The binder covers a surface of a bacterial PilZ domain-containing protein made up of a strand near the N terminus, the loop leading into it, and neighbouring strands and loops rich in nonpolar side chains. The structures and binding effects described here are all model predictions, and experiments might show otherwise.

Target sequence: MPQRNDHRHFYRMMVNAEVKLMINDPEAARVLDGVCRDLSASGMAVEVDEPLEMGTLIRVRLESPDASVAPLDATAKVMRCSQENEDCYQLGLAFLELN

Starting binder sequence: QERLRDADVEILSVTPDRLRFRMGGFELEATLESEKSARLTIRAGDRTKTLPIEADEPMNDEERWREFLAENSRLILAVASYAFEQAQ

A model of the two together, with the target as the first chain:
């Protein structure tokens, strides 16, 4: 059976890593802090304390504590947003580009 | 802006159940625990950290491990670096 795609049926690495979400809105550019809960080649699950609209384009950055390691920086789209708890929202982000 | 393409990957061994490799000063080993789950063990000098890996489809295949590295090396390096923030 031929592959459904080039190389995507893989792994989510389960992490608890701080990320910055940079909302690229010319009228209200802002940065939101979040915690990445899992990370894959296709995207990430990120926990934040406020909702974001589905379809919002953001830039997400995972800083490296080791200066010798480049940070992970991606352009992503919000594909889902669900409330997990009081003041806790789970975002599903799909990577459009890894920079 | 820092580059995400700086990771060099050296594969030490690959089997359907296990992948060992080096990158970015880390020695790493992914070991399957089930068809859809694995444990990534990351070593930096004397320190060791582990994290779970989950998959949507069975991943017990050498070719799939090689493709995982080719497509995800930058992601793995970032995760490994962060995992040792608490260990240091």

In the 88-residue starting design, the binder's fifth strand pairs with target R12 and M14 through backbone hydrogen bonds. Its helix runs across target Y11, M13 and L39 to A41, and reaches the loop around target P65. Each mutant is compared with the baseline, the best design up to that point.

## Mutant 1: position 72

N to Q at position 72 is predicted to be helpful. On the binder helix, N72 only grazes target S40 and A41, whereas Q72 packs against both and hydrogen-bonds to the backbone of target Y11. The extra methylene probably brings the amide within reach. Although binder D56 loses a backbone hydrogen bond to target F10, this mutant becomes the baseline.

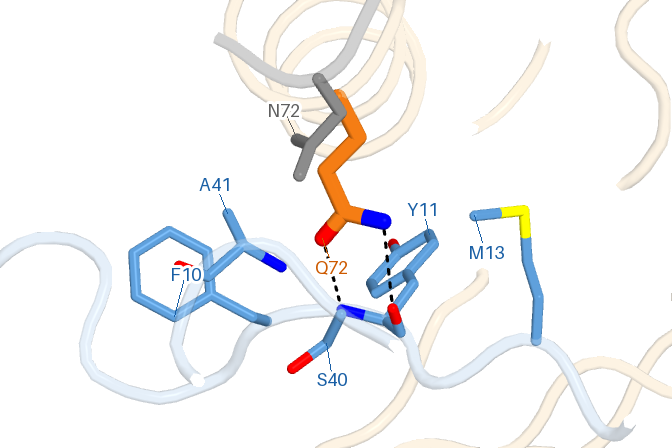
N to Q at position 72 near target F10, Y11, M13, S40 and A41, with the old side chain gray, the new one orange and target residues blue. Dashes in these pictures mark polar contacts in a single prediction; the text goes by what most predictions agree on, which may be fewer bonds.

## Mutant 2: position 75

With L to A at position 75, predicted binding is weaker. The helix leucine rests on target L39, S40, A41 and L72, but alanine reaches only L39 and S40. A methyl group likely underfills this largely nonpolar patch. Binder Q72 and R74 also lose hydrogen bonds to the target backbone, and the leucine stays.

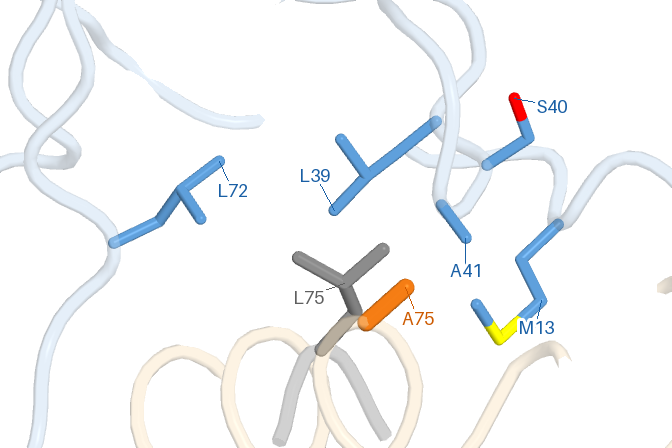
L to A at position 75, with target M13, L39, S40, A41 and L72.

## Mutant 3: positions 65, 68 and 74

Combining W to Y at position 65, F to R at position 68 and R to Y at position 74 is expected to hurt badly. No reliable binding arrangement emerges. In the baseline helix, W65 and F68 lie against target Y11, F68 also meets target M13, and R74 hydrogen-bonds to the backbone of target N99. A charge within that nonpolar cluster may be costly, but the three effects cannot be separated. None is kept.

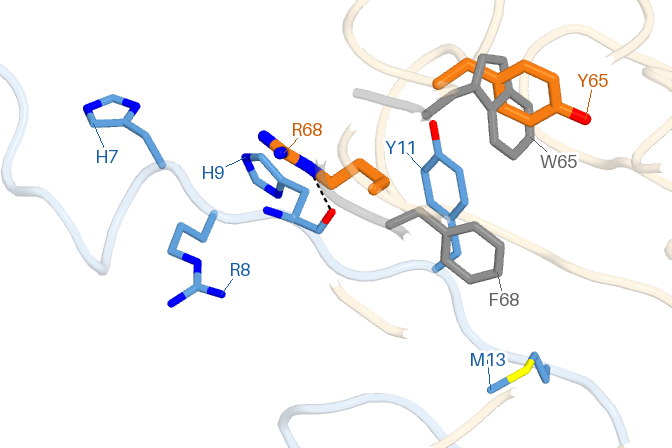
F to R at position 68 and W to Y at position 65, with target H7, R8, H9, Y11 and M13.

## Mutant 4: positions 56 and 71

D to K at position 56 and E to K at position 71 are together predicted to be harmless, with no clear gain. Loop residue 56 gives up its salt bridge to target R12 and merely brushes target R8. Helix residue 71 lies against target F10 with either charge. The salt bridge appears dispensable in this context, and the baseline is unchanged.

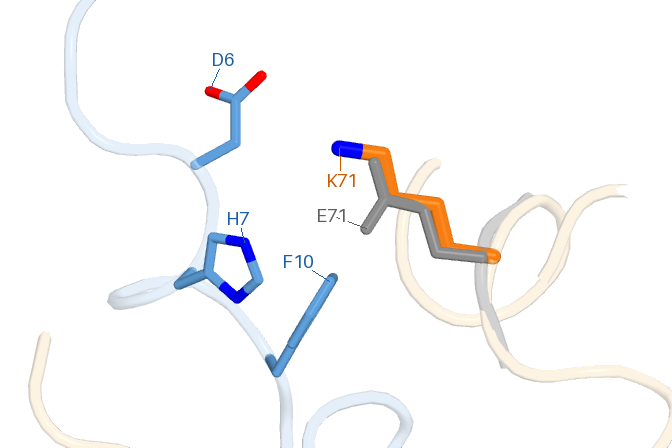
E to K at position 71, with target D6, H7 and F10.

## Mutant 5: positions 57, 64 and 67

Predicted binding weakens with E to S at position 57, R to H at position 64 and E to H at position 67. The short loop serine nearly loses touch with target H9. Both helix histidines pack against that residue, but position 64 trades its hydrogen bond to it for a backbone one to target Y11. Binder I53 and W65 lose their packing on target Y11, which may contribute. The set is dropped.

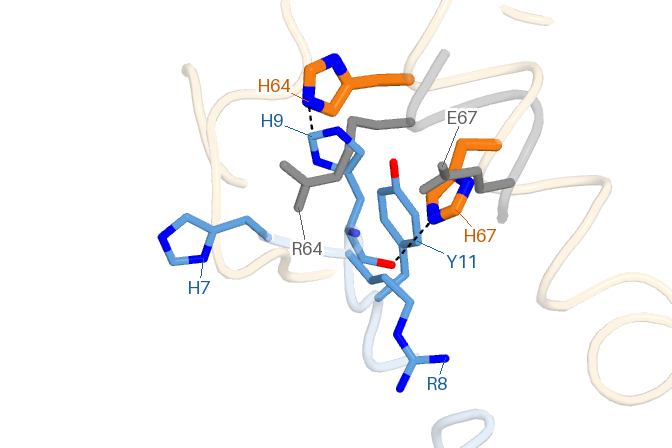
R to H at position 64 and E to H at position 67, with target H7, R8, H9 and Y11.

## Mutant 6: positions 51 and 55

L to V at position 51, paired with A to S at position 55, is expected to help. Both strand positions keep their partners, target M13 and Y11 respectively. Elsewhere, binder R64 gains a hydrogen bond to the backbone of target H9, and binder L77 meets target V69. Valine's preference for strands may steady the pairing, though neither mutation is tested alone. Both enter the baseline.

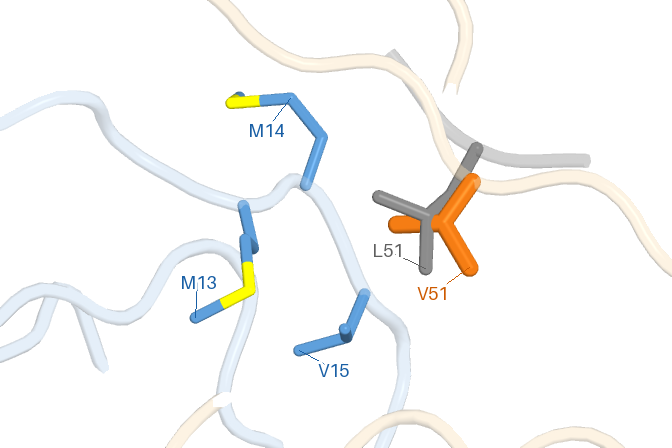
L to V at position 51, with target M13, M14 and V15.

## Mutant 7: positions 53, 71 and 79

The mutant with I to N at position 53, E to M at position 71 and V to L at position 79 has much weaker predicted binding. Its placement on the target is uncertain. In the baseline, strand residue I53 packs against target Y11, while on the helix E71 forms a salt bridge with target R4 and V79 contacts target M13 and V15. Added polarity at 53 or crowding at 79 could be responsible. The baseline stands.

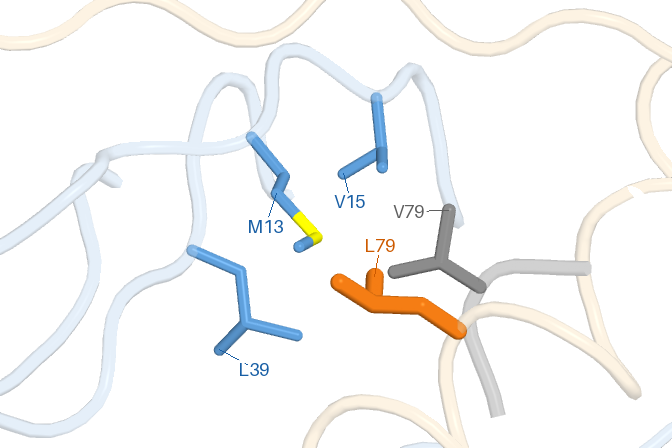
V to L at position 79, with target M13, V15 and L39.

## Mutant 8: position 25

G to K at position 25 leaves predicted binding about the same. The loop glycine has no lasting target contact, while lysine forms a salt bridge with target D66. Such peripheral ion pairs often gain little, since water already solvates both charges well. The lysine is not adopted.

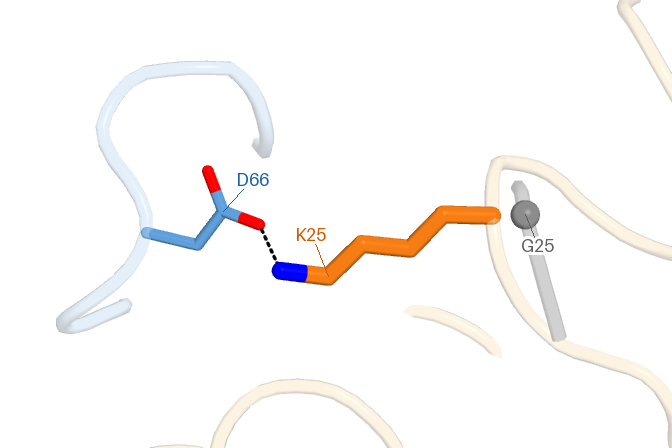
G to K at position 25, with target D66.

## Mutant 9: positions 54, 55 and 75

E to S at position 54, S to V at position 55 and L to F at position 75 are jointly predicted to be very harmful. S54 keeps the backbone pairing with target R12, but a hydrogen bond replaces the salt bridge, and packing on target M14 disappears. V55 still meets target Y11. F75 extends to target F95 and L98, yet binder R64 loses its hold on target H9 and Y11. The ring's wider reach does not rescue the combination, which is discarded.

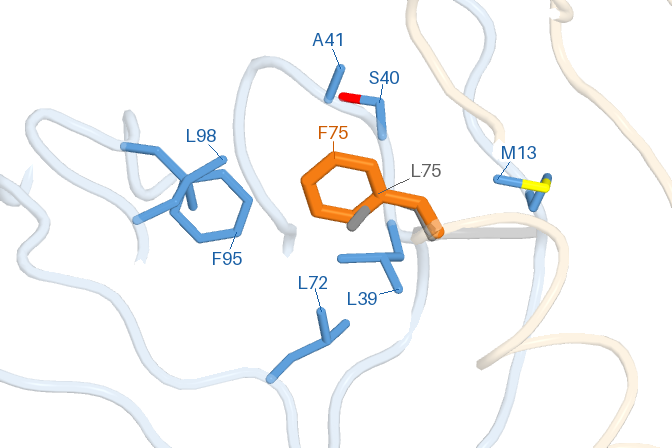
L to F at position 75, with target M13, L39, S40, A41, L72, F95 and L98.

## Mutant 10: positions 53, 70 and 72

Predicted binding is far weaker after I to V at position 53, A to R at position 70 and Q to D at position 72. V53 still packs against target Y11 and adds M13, while helix position 70 has no steady partner in either form. D72 loses glutamine's hydrogen bonds to the backbone of target Y11 and A41. Aspartate is shorter and normally cannot donate a side-chain hydrogen bond, making it a plausible cause. Nothing is carried forward.

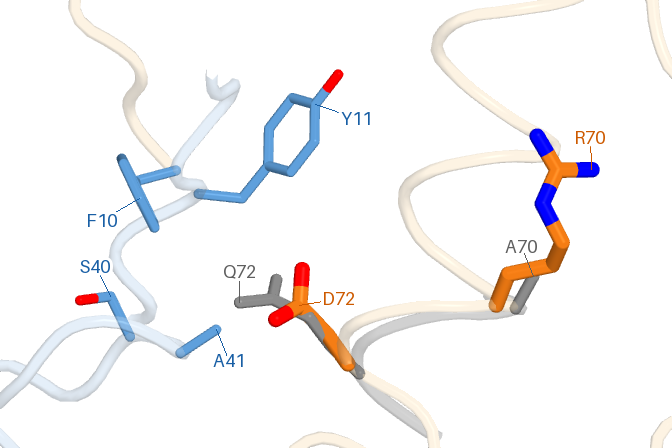
Q to D at position 72 and A to R at position 70, with target F10, Y11, S40 and A41.

## Mutant 11: positions 53, 57 and 71

Together, I to M at position 53, E to A at position 57 and E to N at position 71 are expected to hurt greatly. M53 contacts target Y11 and now M13, but A57 leaves target H9, and N71 lacks the salt bridge to target R4. Binder R64 again loses target H9 and Y11. The hold on the target's N-terminal loop seems to loosen, and the baseline is retained.

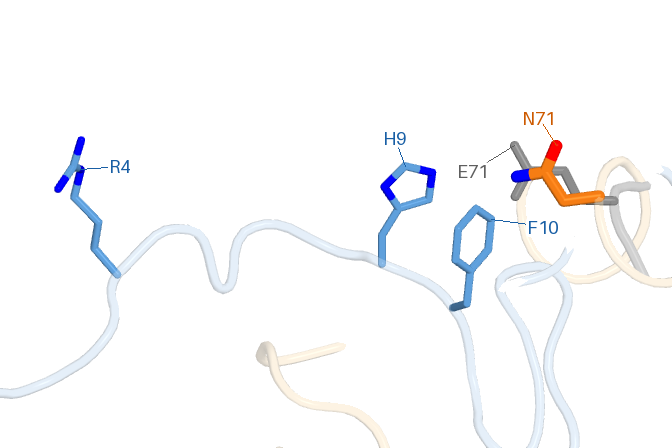
E to N at position 71, with target R4, H9 and F10.

## Mutant 12: position 82

Y to E at position 82 is predicted to be harmless, though no improvement. Late in the helix, tyrosine packs against target N16 and A17 and hydrogen-bonds to the backbone of target E18. Glutamate keeps only the A17 contact, suggesting that the ring contributes little. Tyrosine remains in the baseline.

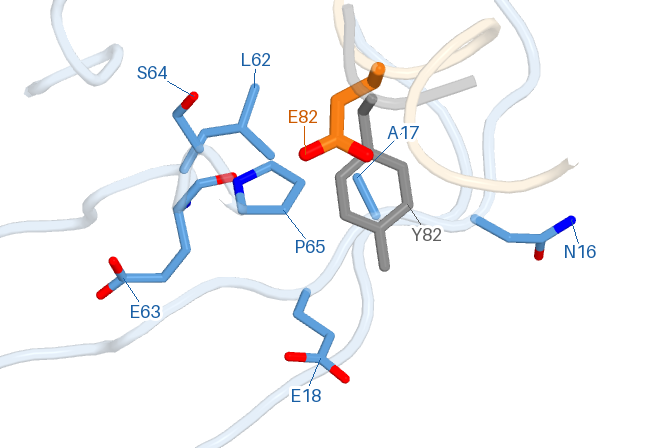
Y to E at position 82, with target N16 to E18 and L62 to P65.

## Mutant 13: positions 54 and 68

E to P at position 54 with F to M at position 68 makes predicted binding much weaker. P54 still touches target M14 but loses both the salt bridge and the backbone pairing with target R12. Proline has no backbone NH to donate, so it likely disrupts the strand pairing. M68 keeps target Y11 but loses M13, which may add to the cost. Neither is kept.

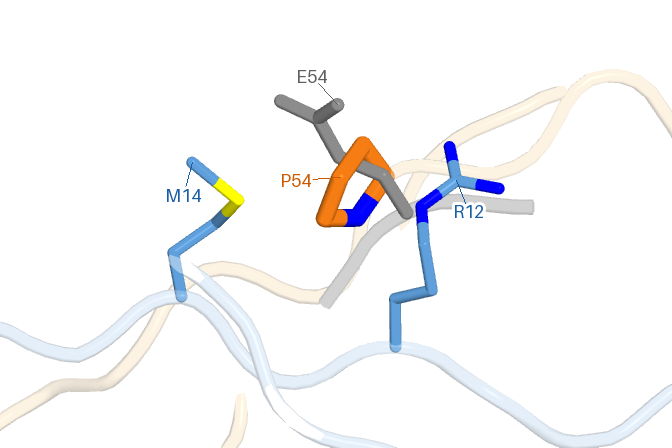
E to P at position 54, with target R12 and M14.

## Mutant 14: positions 54, 68 and 74

E to P at position 54, F to L at position 68 and R to I at position 74 are predicted to be severely harmful as a set. No dependable complex is obtained. Proline presumably disturbs the pairing with target R12 again, leucine offers no ring to target Y11, and isoleucine cannot replace arginine's hydrogen bond to target N99. The baseline holds.

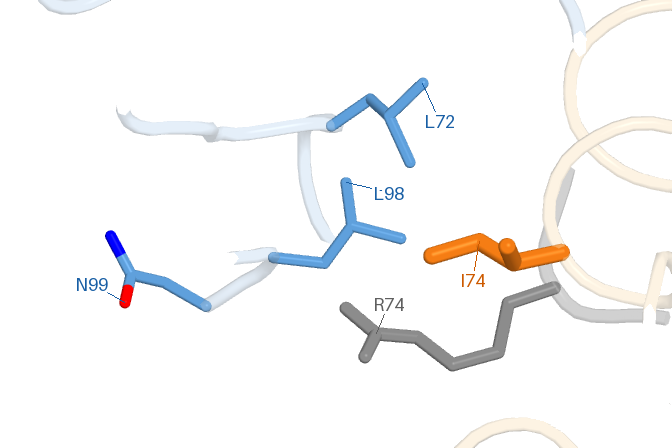
R to I at position 74, laid onto the baseline's pose, with target L72, L98 and N99.

## Mutant 15: positions 54 and 72

E to W at position 54 plus Q to K at position 72 is expected to hurt substantially. The mutant has no well-defined position on the target. Tryptophan removes the charge that pairs with target R12, and lysine puts a charge where glutamine's amide bonds to the target backbone. Either could account for the loss, and both are dropped.

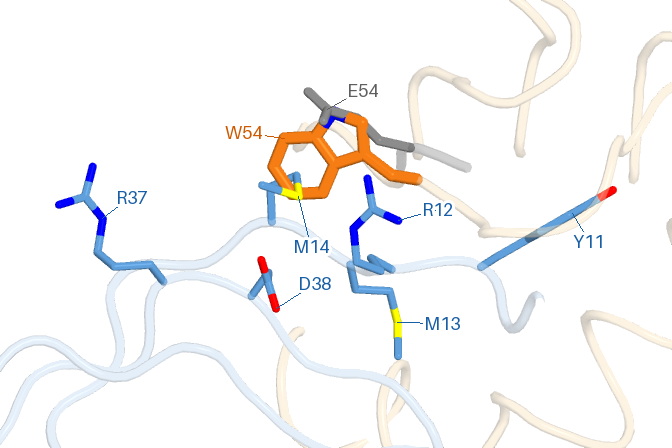
E to W at position 54, laid onto the baseline's pose, with target Y11 to M14, R37 and D38.

## Mutant 16: position 72

Q to N at position 72, which restores the starting residue, is predicted to be very harmful. Glutamine packs against target F10, S40 and A41 and hydrogen-bonds to the backbone of Y11 and A41. Asparagine only skims target R8, Y11 and A41. Both carry an amide, so this lone mutation points to side-chain length as decisive. Glutamine stays.

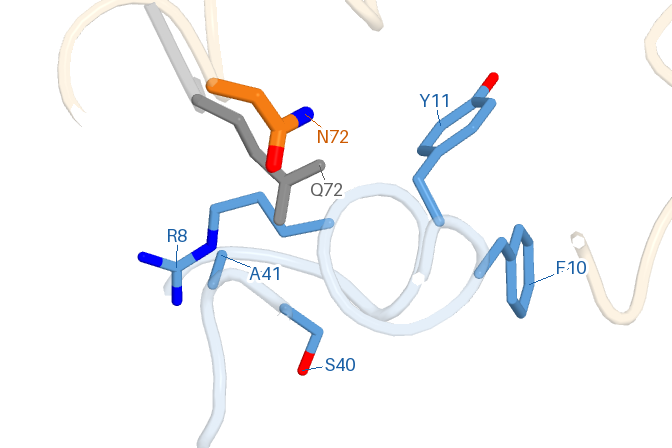
Q to N at position 72, with target R8, F10, Y11, S40 and A41.

## Mutant 17: positions 33, 81 and 83

Predicted binding is stronger with E to T at position 33, S to A at position 81 and A to V at position 83. Position 33, in the third strand, and position 83, in the helix, have no steady target contact before or after. S81 only brushes target S64, P65 and V69, whereas A81 packs against V69. Binder R5 also gains backbone and side-chain hydrogen bonds with target S68. Alanine may suit both the helix and its nonpolar neighbour, but the credit cannot be assigned. All three join the baseline.

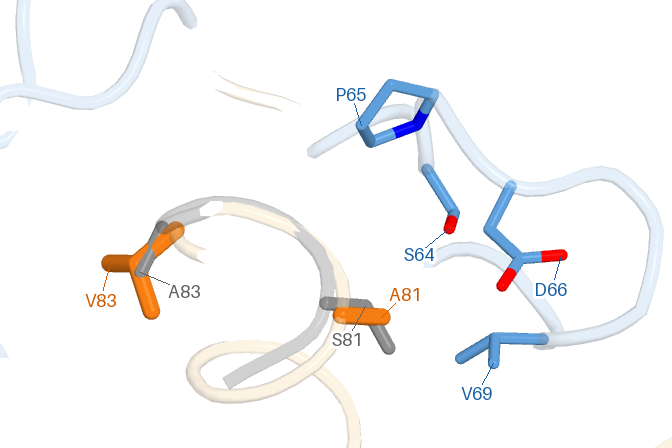
S to A at position 81 and A to V at position 83, with target S64, P65, D66 and V69.

## Mutant 18: position 70

A to R at position 70 is expected to neither help nor hurt appreciably. Neither side chain holds a target contact. Binder L4 and R5 lose interactions with target S68, while binder Y82 regains a hydrogen bond to target E18. This tolerance suggests that the loss in mutant 10 stems from its other mutations. The alanine is kept.

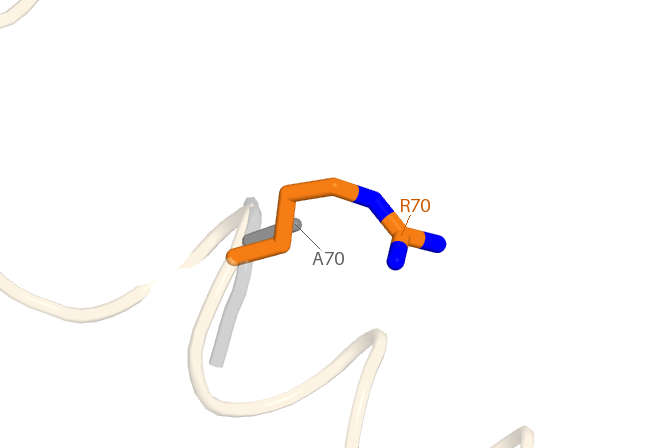
A to R at position 70, with no target residue close enough to be drawn.

## Resulting design and target preferences

The best design overall is mutant 17, which differs from the start in carrying T33, V51, S55, Q72, A81 and V83. Its predicted binding is far stronger than the starting design's, and its interface is modelled with confidence.

Final binder sequence: QERLRDADVEILSVTPDRLRFRMGGFELEATLTSEKSARLTIRAGDRTKTVPIESDEPMNDEERWREFLAEQSRLILAVAAYVFEQAQ

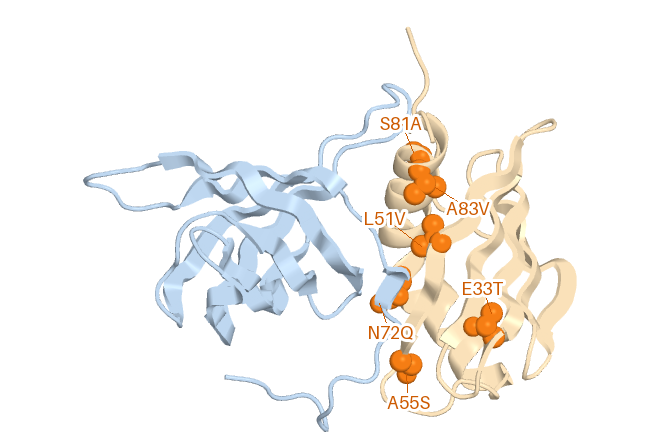
The whole final complex, with the target pale blue, the binder pale orange and side chains that differ from the start as orange spheres.

The predictions most clearly favor two binder helix residues: glutamine at 72, long enough to reach the backbone of target Y11 and A41, and leucine at 75, filling the patch around target L39 and L72. On evidence from combined mutations, they also favor an unbroken strand pairing through P52 and E54, and nonpolar packing around target Y11 and M13 from binder V51, I53, W65, F68 and V79. Binder R64 bonding to target H9 and a small nonpolar residue at 81 against target V69 accompany gains as well.

Binder positions 25, 70 and 82 tolerate the charged residues tried, as do 56 and 71 together, and adding or removing a peripheral salt bridge need not change predicted binding. The predictions argue against shortening the side chain at 72 or 75 and, less directly, against proline at 54 or charge at 68 or 72.